An antibody Fv against a Bacillaceae DUF3168 domain-containing protein

The surface that the antibody covered was a helical stretch near the target's N-terminus, the loop and strand following it, and the edge of a more distant helix. It offered a mixture of small polar side chains, exposed backbone, methionines and a few charges. The structures and binding effects described here were all computed, and however reasonable they look, none was measured.

The target sequence: MKLPINVVYDLLMNASEITSMINPDMIFKLYVPEEYHQIEHLPIVRINEISDYQEGFASDMPFSFVCSVQVDVWASTSKTLEQIQTVMDKLMAQNEWAQYSGGIDSDPDFNNTPRMYRRYRTTQQIDFN

The starting antibody: VH: EVQLVQSGAEVKKPGASVKVSCKASGYTLGKEILYWVRQAPGQGLEWIGEIRLGVNRKNFNEKFKSRATLTVDTSTSTAYLELSSLRSEDTAVYYCARFYDSGYWGQGTLVTVSS VL: DIQMTQSPSSLSASVGDRVTITCKASQNIDLNVAWFQQKPGKAPKGLIRSADILESGVPSRFSGSGSGTDFTLTISSLQPEDFATYYCQQFYSIPSTFGQGTKVEIK

The predicted pose of the binder on its target:
Amino acid sequence: MKLPINVVYDLLMNASEITSMINPDMIFKLYVPEEYHQIEHLPIVRINEISDYQEGFASDMPFSFVCSVQVDVWASTSKTLEQIQTVMDKLMAQNEWAQYSGGIDSDPDFNNTPRMYRRYRTTQQIDFN
Amino acid sequence: EVQLVQSGAEVKKPGASVKVSCKASGYTLGKEILYWVRQAPGQGLEWIGEIRLGVNRKNFNEKFKSRATLTVDTSTSTAYLELSSLRSEDTAVYYCARFYDSGYWGQGTLVTVSS
Amino acid sequence: DIQMTQSPSSLSASVGDRVTITCKASQNIDLNVAWFQQKPGKAPKGLIRSADILESGVPSRFSGSGSGTDFTLTISSLQPEDFATYYCQQFYSIPSTFGQGTKVEIK
């Protein structure tokens, strides 16, 4: 069973509509290495797991989880972030990851670069063996 | 300088195979997407397929799927397109490209298929 | 497969003219189009990605617009080096497909 961050990573990396906007070399899990904190590498994506929790049950045993993943995107302008948001939200929804939170701010630790975050969640079933 | 350098022109007979190389120089391959396009004389561009290095995934135009093989040798930073069962209509210039950055198309490899 | 239809197929223009090329997708492809320039005997060169993002090193006289099914490449003031064939390409679904091309010729 793949971790939620690996599921989302594979969705982004396999989507032509994403990789036409974002260099695949700039899609990271967990953190962005310091050597890539440069404006010529924008847009940059980071994928983090937020939480999961059990939701379904069968005979007092849970059989589903809610999984949440946050995707951060840094770009040179907020317009570029809005374009990426449109494509990314659609991709994630088509793959049963519902967008439930998001925002745009600037990152003072990265030259006040515009940053977008999107939070997606899905329900995964537990396979009993 | 970052560039993609392709192998030289090939002349083949119908039914043969061709293997076109595409060497990346000036950078390390990484997680990029390399794709192949061909252009028959006087015609437009036709996408053959791609390899997504970051997820080790290959995708093909169905037209070529049974005859095309895409490989990468990471030790030499070289991608390969092999096209088998050649026909005269396969005569074209074959390009490799990386998706990102406008200057990263190979120079093209003319493959001529004649009897 | 998604069909990309360019218009016009060719046009004649003078240096300094504003040139507009359109590309229509057979279905909604969001912003997933790129534009390329090709000169005779040369490999294509990328101009625009994601409908309106100018590639590095491409002159600012080039611009892209559109979303959904209708996309436009504009050259605001045509220069001698801009006489070439232009293609759009969609990256929404496999197989990726190109428009038939638009040849821009000197008048």

HC and LC mark residues of the heavy and light chains, each numbered sequentially, and residues without a chain label belong to the target. Each variant was compared with the parent sequence, meaning the best design up to that point.

The first variant had tyrosine in place of both HC Gly30 and HC Arg52, and it was far less likely to bind, by the model. Gly30, in HC CDR1, had only grazed Asp25. Arg52, in HC CDR2, had lain against Asn14 and hydrogen-bonded to Ser16, Thr19 and the backbone of Met13. Losing that network was a plausible cause, but the variant could not be placed reliably, and the mutations were not separated.

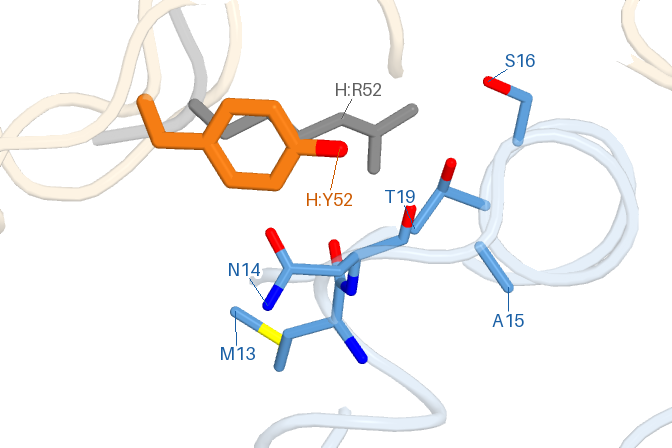
Tyrosine in place of HC Arg52, overlaid on the parent pose near Met13, Asn14, Ser16 and Thr19, with the old side chain gray, the new one orange and target residues blue. Throughout, dashed lines are the polar contacts of just the one model drawn; the text counts only contacts that most of the models share.

Isoleucine in place of HC Val55, together with leucine in place of LC Val33, was expected to enhance affinity. At position 55, in HC CDR2, valine had touched Tyr9 and Met13, whereas isoleucine touched Met13 and Asn14. The extra carbon may have suited this helix face, although LC residue 33, which made no lasting target contact in either form, could have helped indirectly. Both mutations entered the parent sequence.

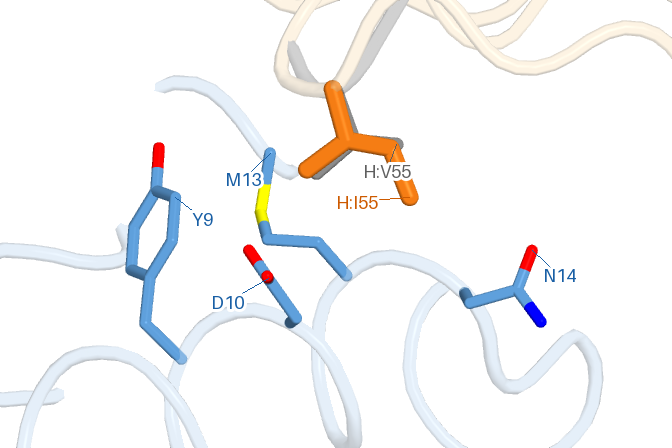
Isoleucine in place of HC Val55, beside Tyr9, Asp10, Met13 and Asn14.

With histidine in place of HC Phe99, in CDR3, the antibody was predicted to bind more weakly. Phenylalanine had rested against Thr19 and Ser20. Histidine kept those contacts and added hydrogen bonds to Thr19 and the Ser16 backbone, so the contacts alone did not explain the decline. Perhaps the bonds failed to repay the cost of stripping water from a polar ring.

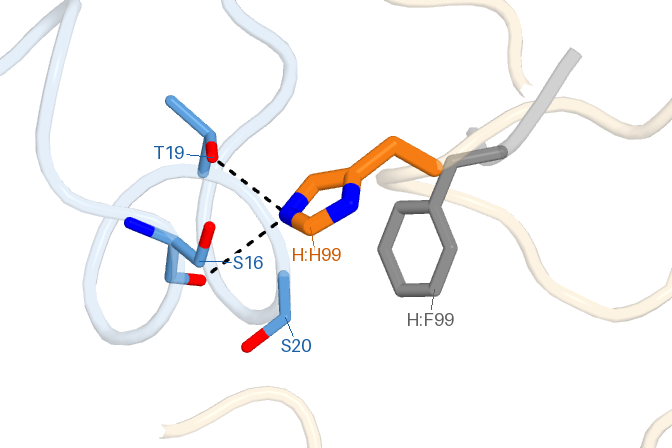
Histidine in place of HC Phe99, with Ser16, Thr19 and Ser20.

Tyrosine in place of LC Phe91, also in a CDR3, gave a variant predicted to bind more tightly. The phenylalanine had simply leaned on Ser20, while tyrosine reached Ser16 as well and hydrogen-bonded to Ser20. The added hydroxyl apparently supplied a polar partner without sacrificing the ring. This mutation was carried forward.

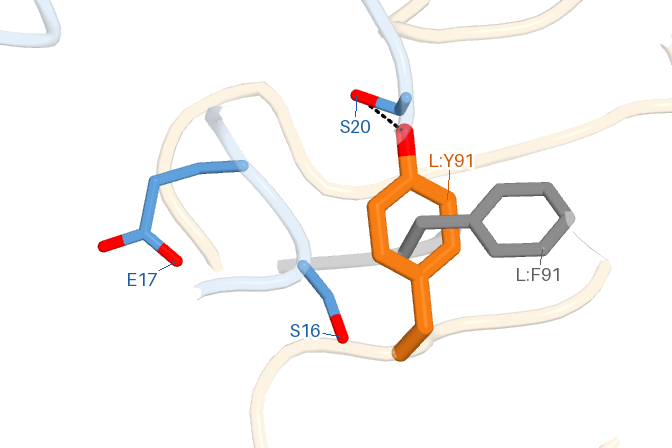
Tyrosine in place of LC Phe91, with Ser16, Glu17 and Ser20.

Next came tyrosine in place of HC Arg98 and tryptophan in place of HC Phe99, a pair expected to reduce affinity sharply. Arg98 had no persistent target contact, while Phe99 now lay across Ser16, Thr19 and Ser20. No dependable complex emerged. Tryptophan may have been too bulky, or the loop may have needed Arg98 to hold its shape.

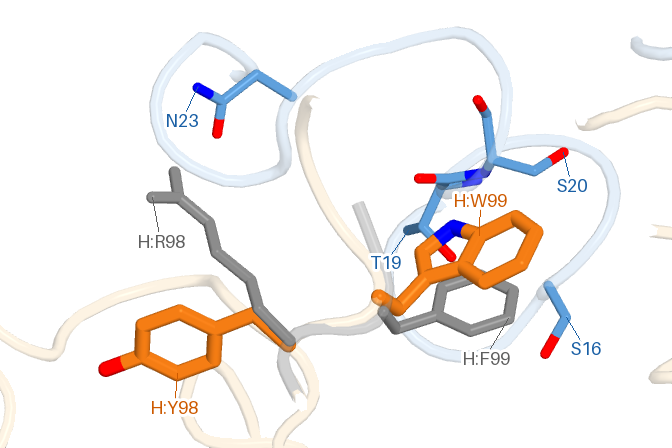
Tyrosine in place of HC Arg98 and tryptophan in place of HC Phe99, overlaid on the parent pose near Ser16, Thr19, Ser20 and Asn23.

Isoleucine in place of HC Phe99 made binding less likely, by the model. It retained Ser20 but lost Ser16 and Thr19, and new contacts from HC Ile33 to Pro24 and HC Tyr100 to Met21 did not compensate. Taken with the histidine result, this suggested that the position needed both the breadth and the nonpolar character of a phenyl ring.

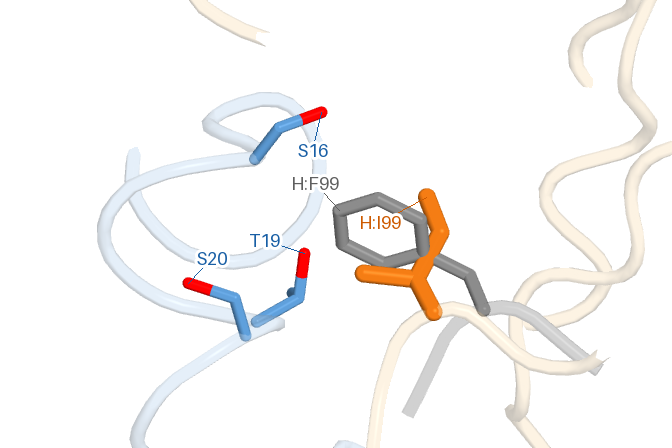
Isoleucine in place of HC Phe99, with Ser16, Thr19 and Ser20.

Glutamine in place of the neighboring HC Tyr100 was predicted to weaken binding greatly. Tyrosine had spread over Ser20, Ile22, Asn23 and Pro24, where the target's helix gave way to a loop. With glutamine the binding mode became uncertain, probably because a flexible amide could not replace that broad, flat surface.

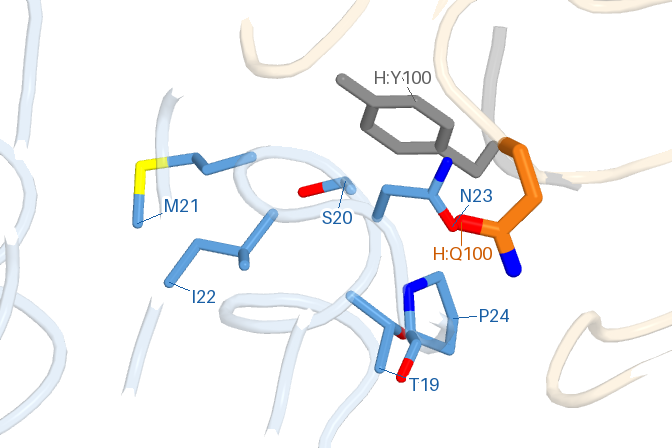
Glutamine in place of HC Tyr100, overlaid on the parent pose beside Thr19 through Pro24.

A variant with leucine in place of HC Ile55 and glutamine in place of HC Arg98 was much less likely to bind, by the model. Ile55 had been nestled against Asp10, Met13 and Asn14, and the variant found no convincing position on the target. Leucine's different branching may have mattered. However, both variants lacking Arg98 fared badly, which hinted at a structural role, though neither isolated it.

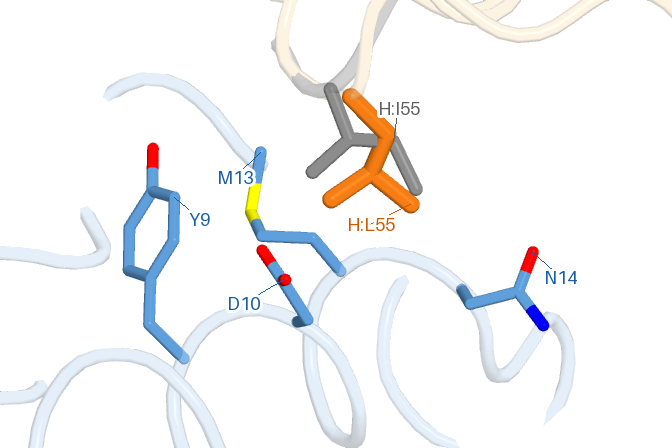
Leucine in place of HC Ile55, overlaid on the parent pose near Tyr9, Asp10, Met13 and Asn14.

For histidine in place of LC Tyr91, the prediction was much weaker binding. Tyrosine's close fit against Ser16 and Ser20 and its hydrogen bond to Ser20 gave way to glancing contact with those serines and Glu17. The smaller ring presumably fell short, and gains elsewhere, including a hydrogen bond from HC Arg52 to Thr19, did not make up for it.

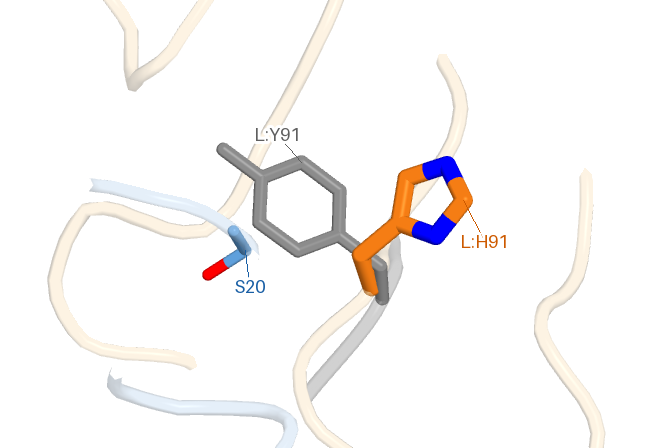
Histidine in place of LC Tyr91 near Ser20, with the parent antibody overlaid on the variant's pose.

Asparagine in place of HC Arg52 was expected to reduce affinity substantially. It preserved the hydrogen bond to the Met13 backbone, but the contact with Asn14 and the bond to Ser16 disappeared, and the antibody shifted on the target. A short amide seemed unable to span the sites that arginine had bridged.

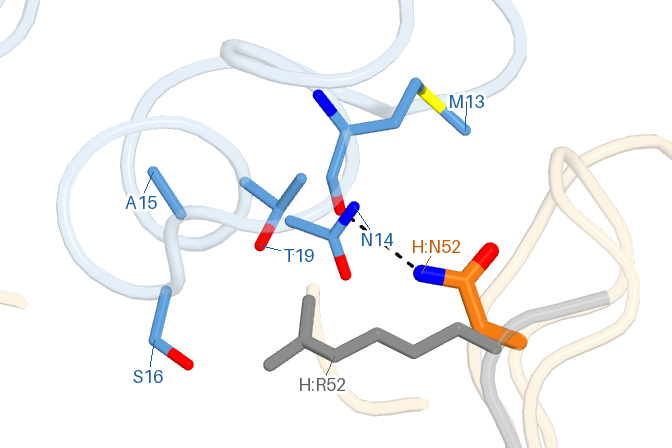
Asparagine in place of HC Arg52, with Met13, Asn14, Ser16 and Thr19.

Phenylalanine in place of HC Arg52 left the antibody far less likely to bind, by the model, and without a well-defined binding position. A phenyl ring could donate none of arginine's hydrogen bonds to Met13 or Ser16. All the replacements here were consistent with a need for long reach and several hydrogen-bond donors.

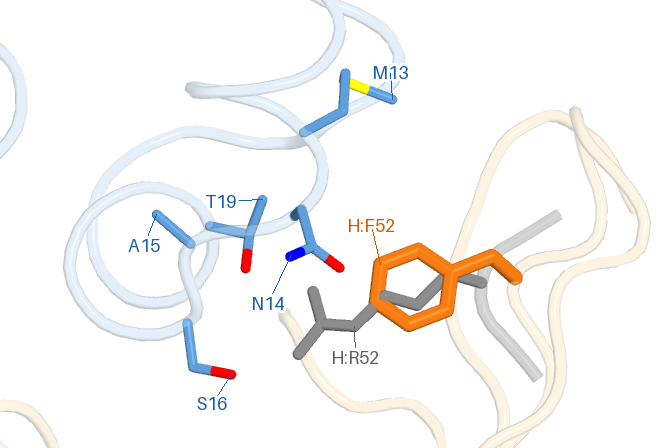
Phenylalanine in place of HC Arg52, overlaid on the parent pose near Met13, Asn14, Ser16 and Thr19.

Arginine in place of HC Gly30, combined with histidine in place of LC Ser50, was expected to enhance affinity. Where glycine had hardly reached Asp25, arginine formed a salt bridge. In LC CDR2, histidine kept serine's hydrogen bond to Ser20 and added contact with Glu17 and Met21. HC Ile55 also picked up Tyr9. Either mutation could have been responsible, and both joined the parent sequence.

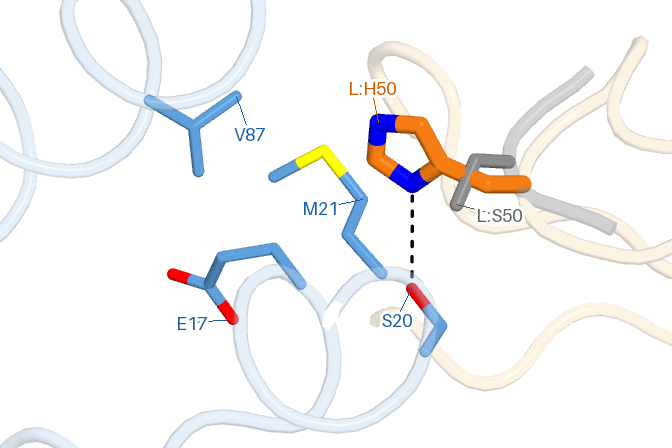
Histidine in place of LC Ser50, with Glu17, Ser20, Met21 and Val87.

With lysine in place of HC Tyr100, predicted affinity fell steeply. The model could not settle on an arrangement to replace the one in which tyrosine covered Ser20 and Ile22 through Pro24. Like glutamine, lysine was flexible and polar, strengthening the inference that this patch favored a ring.

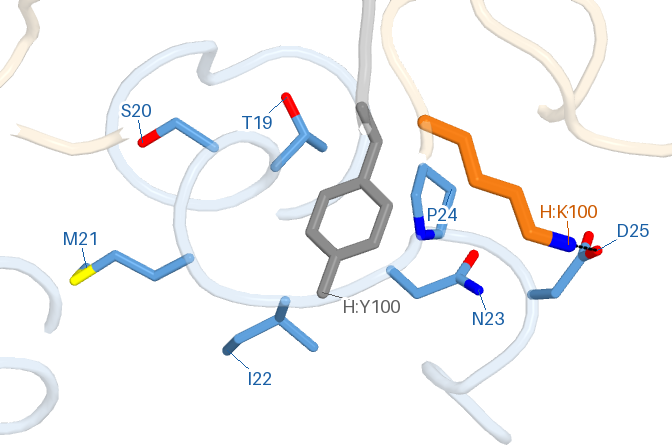
Lysine in place of HC Tyr100, beside Thr19 through Asp25.

Tyrosine in place of HC Lys31, along with valine in place of LC Tyr91, was predicted to bind far more weakly. Lys31, in HC CDR1, had lain along Met13, Pro24 and Asp25, hydrogen-bonding to the Ile27 backbone and, through its own backbone, to Asp25. Tyrosine lacked its charged tip, and valine lacked the ring and hydroxyl that had engaged Ser16 and Ser20. No trustworthy complex was obtained, and either loss might have sufficed.

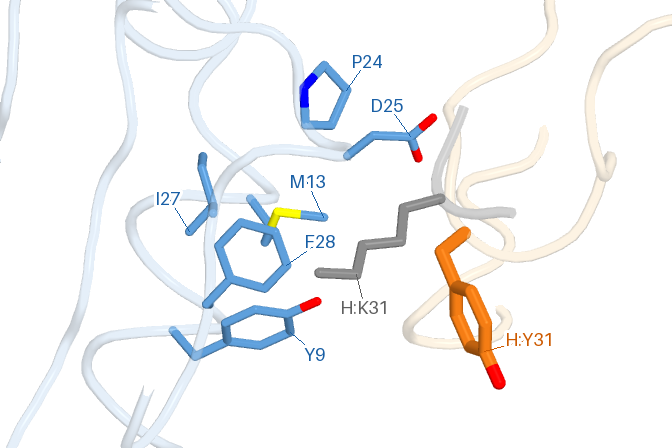
Tyrosine in place of HC Lys31, overlaid on the parent pose near Met13, Pro24, Asp25 and Ile27.

Threonine in place of HC Arg57, in CDR2, was expected to leave affinity about the same. Arginine had touched and hydrogen-bonded to Asn14, whereas threonine made no consistent contact, and HC Tyr100 gained Met21. The lost bond may have been worth little, or been offset. The parent sequence was retained.

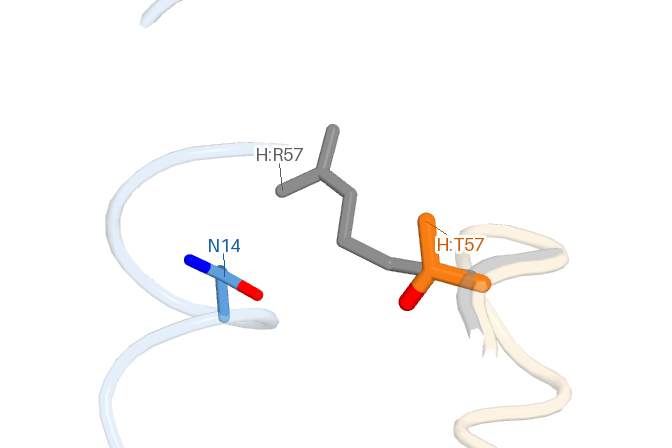
Threonine in place of HC Arg57, near Asn14.

The best design therefore differed from the start by HC Arg30 and Ile55 and LC Leu33, His50 and Tyr91. It was predicted to bind much more tightly than the starting antibody, with a confidently modelled interface.

Its sequence: VH: EVQLVQSGAEVKKPGASVKVSCKASGYTLRKEILYWVRQAPGQGLEWIGEIRLGINRKNFNEKFKSRATLTVDTSTSTAYLELSSLRSEDTAVYYCARFYDSGYWGQGTLVTVSS VL: DIQMTQSPSSLSASVGDRVTITCKASQNIDLNLAWFQQKPGKAPKGLIRHADILESGVPSRFSGSGSGTDFTLTISSLQPEDFATYYCQQYYSIPSTFGQGTKVEIK

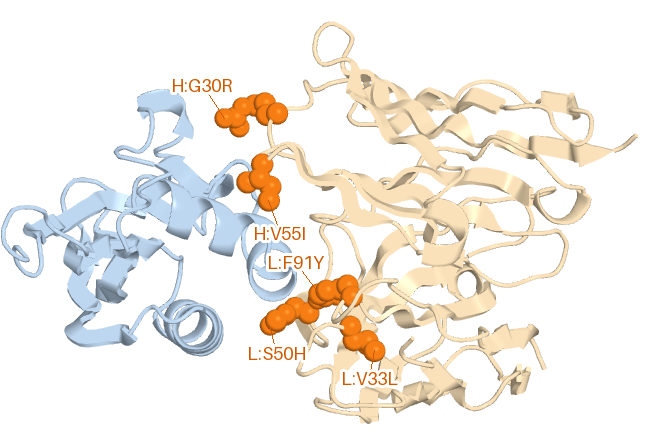
The final complex, with the target pale blue, the antibody pale orange and side chains that differ from the start shown as orange spheres.

Overall, the predictions favored rings around the target's Ser20: phenylalanine at HC 99, tyrosine at HC 100 extending toward Pro24, and tyrosine at LC 91 adding a hydrogen bond. They also favored arginine at HC 52, bridging the Met13 backbone and Ser16. With support only from paired mutations, they favored isoleucine at HC 55 against the helix, histidine at LC 50 beside Met21, arginine at HC 30 and lysine at HC 31 near Asp25, and keeping HC Arg98. The salt bridge from LC Asp30 to Lys90 and the possible repulsion between HC Glu32 and Asp25 went untested, while HC Arg57 appeared dispensable. The mutations to avoid, by the model, were those that shortened HC Arg52 or made it aromatic, or that traded the central rings for smaller or more flexible side chains, even when new hydrogen bonds appeared.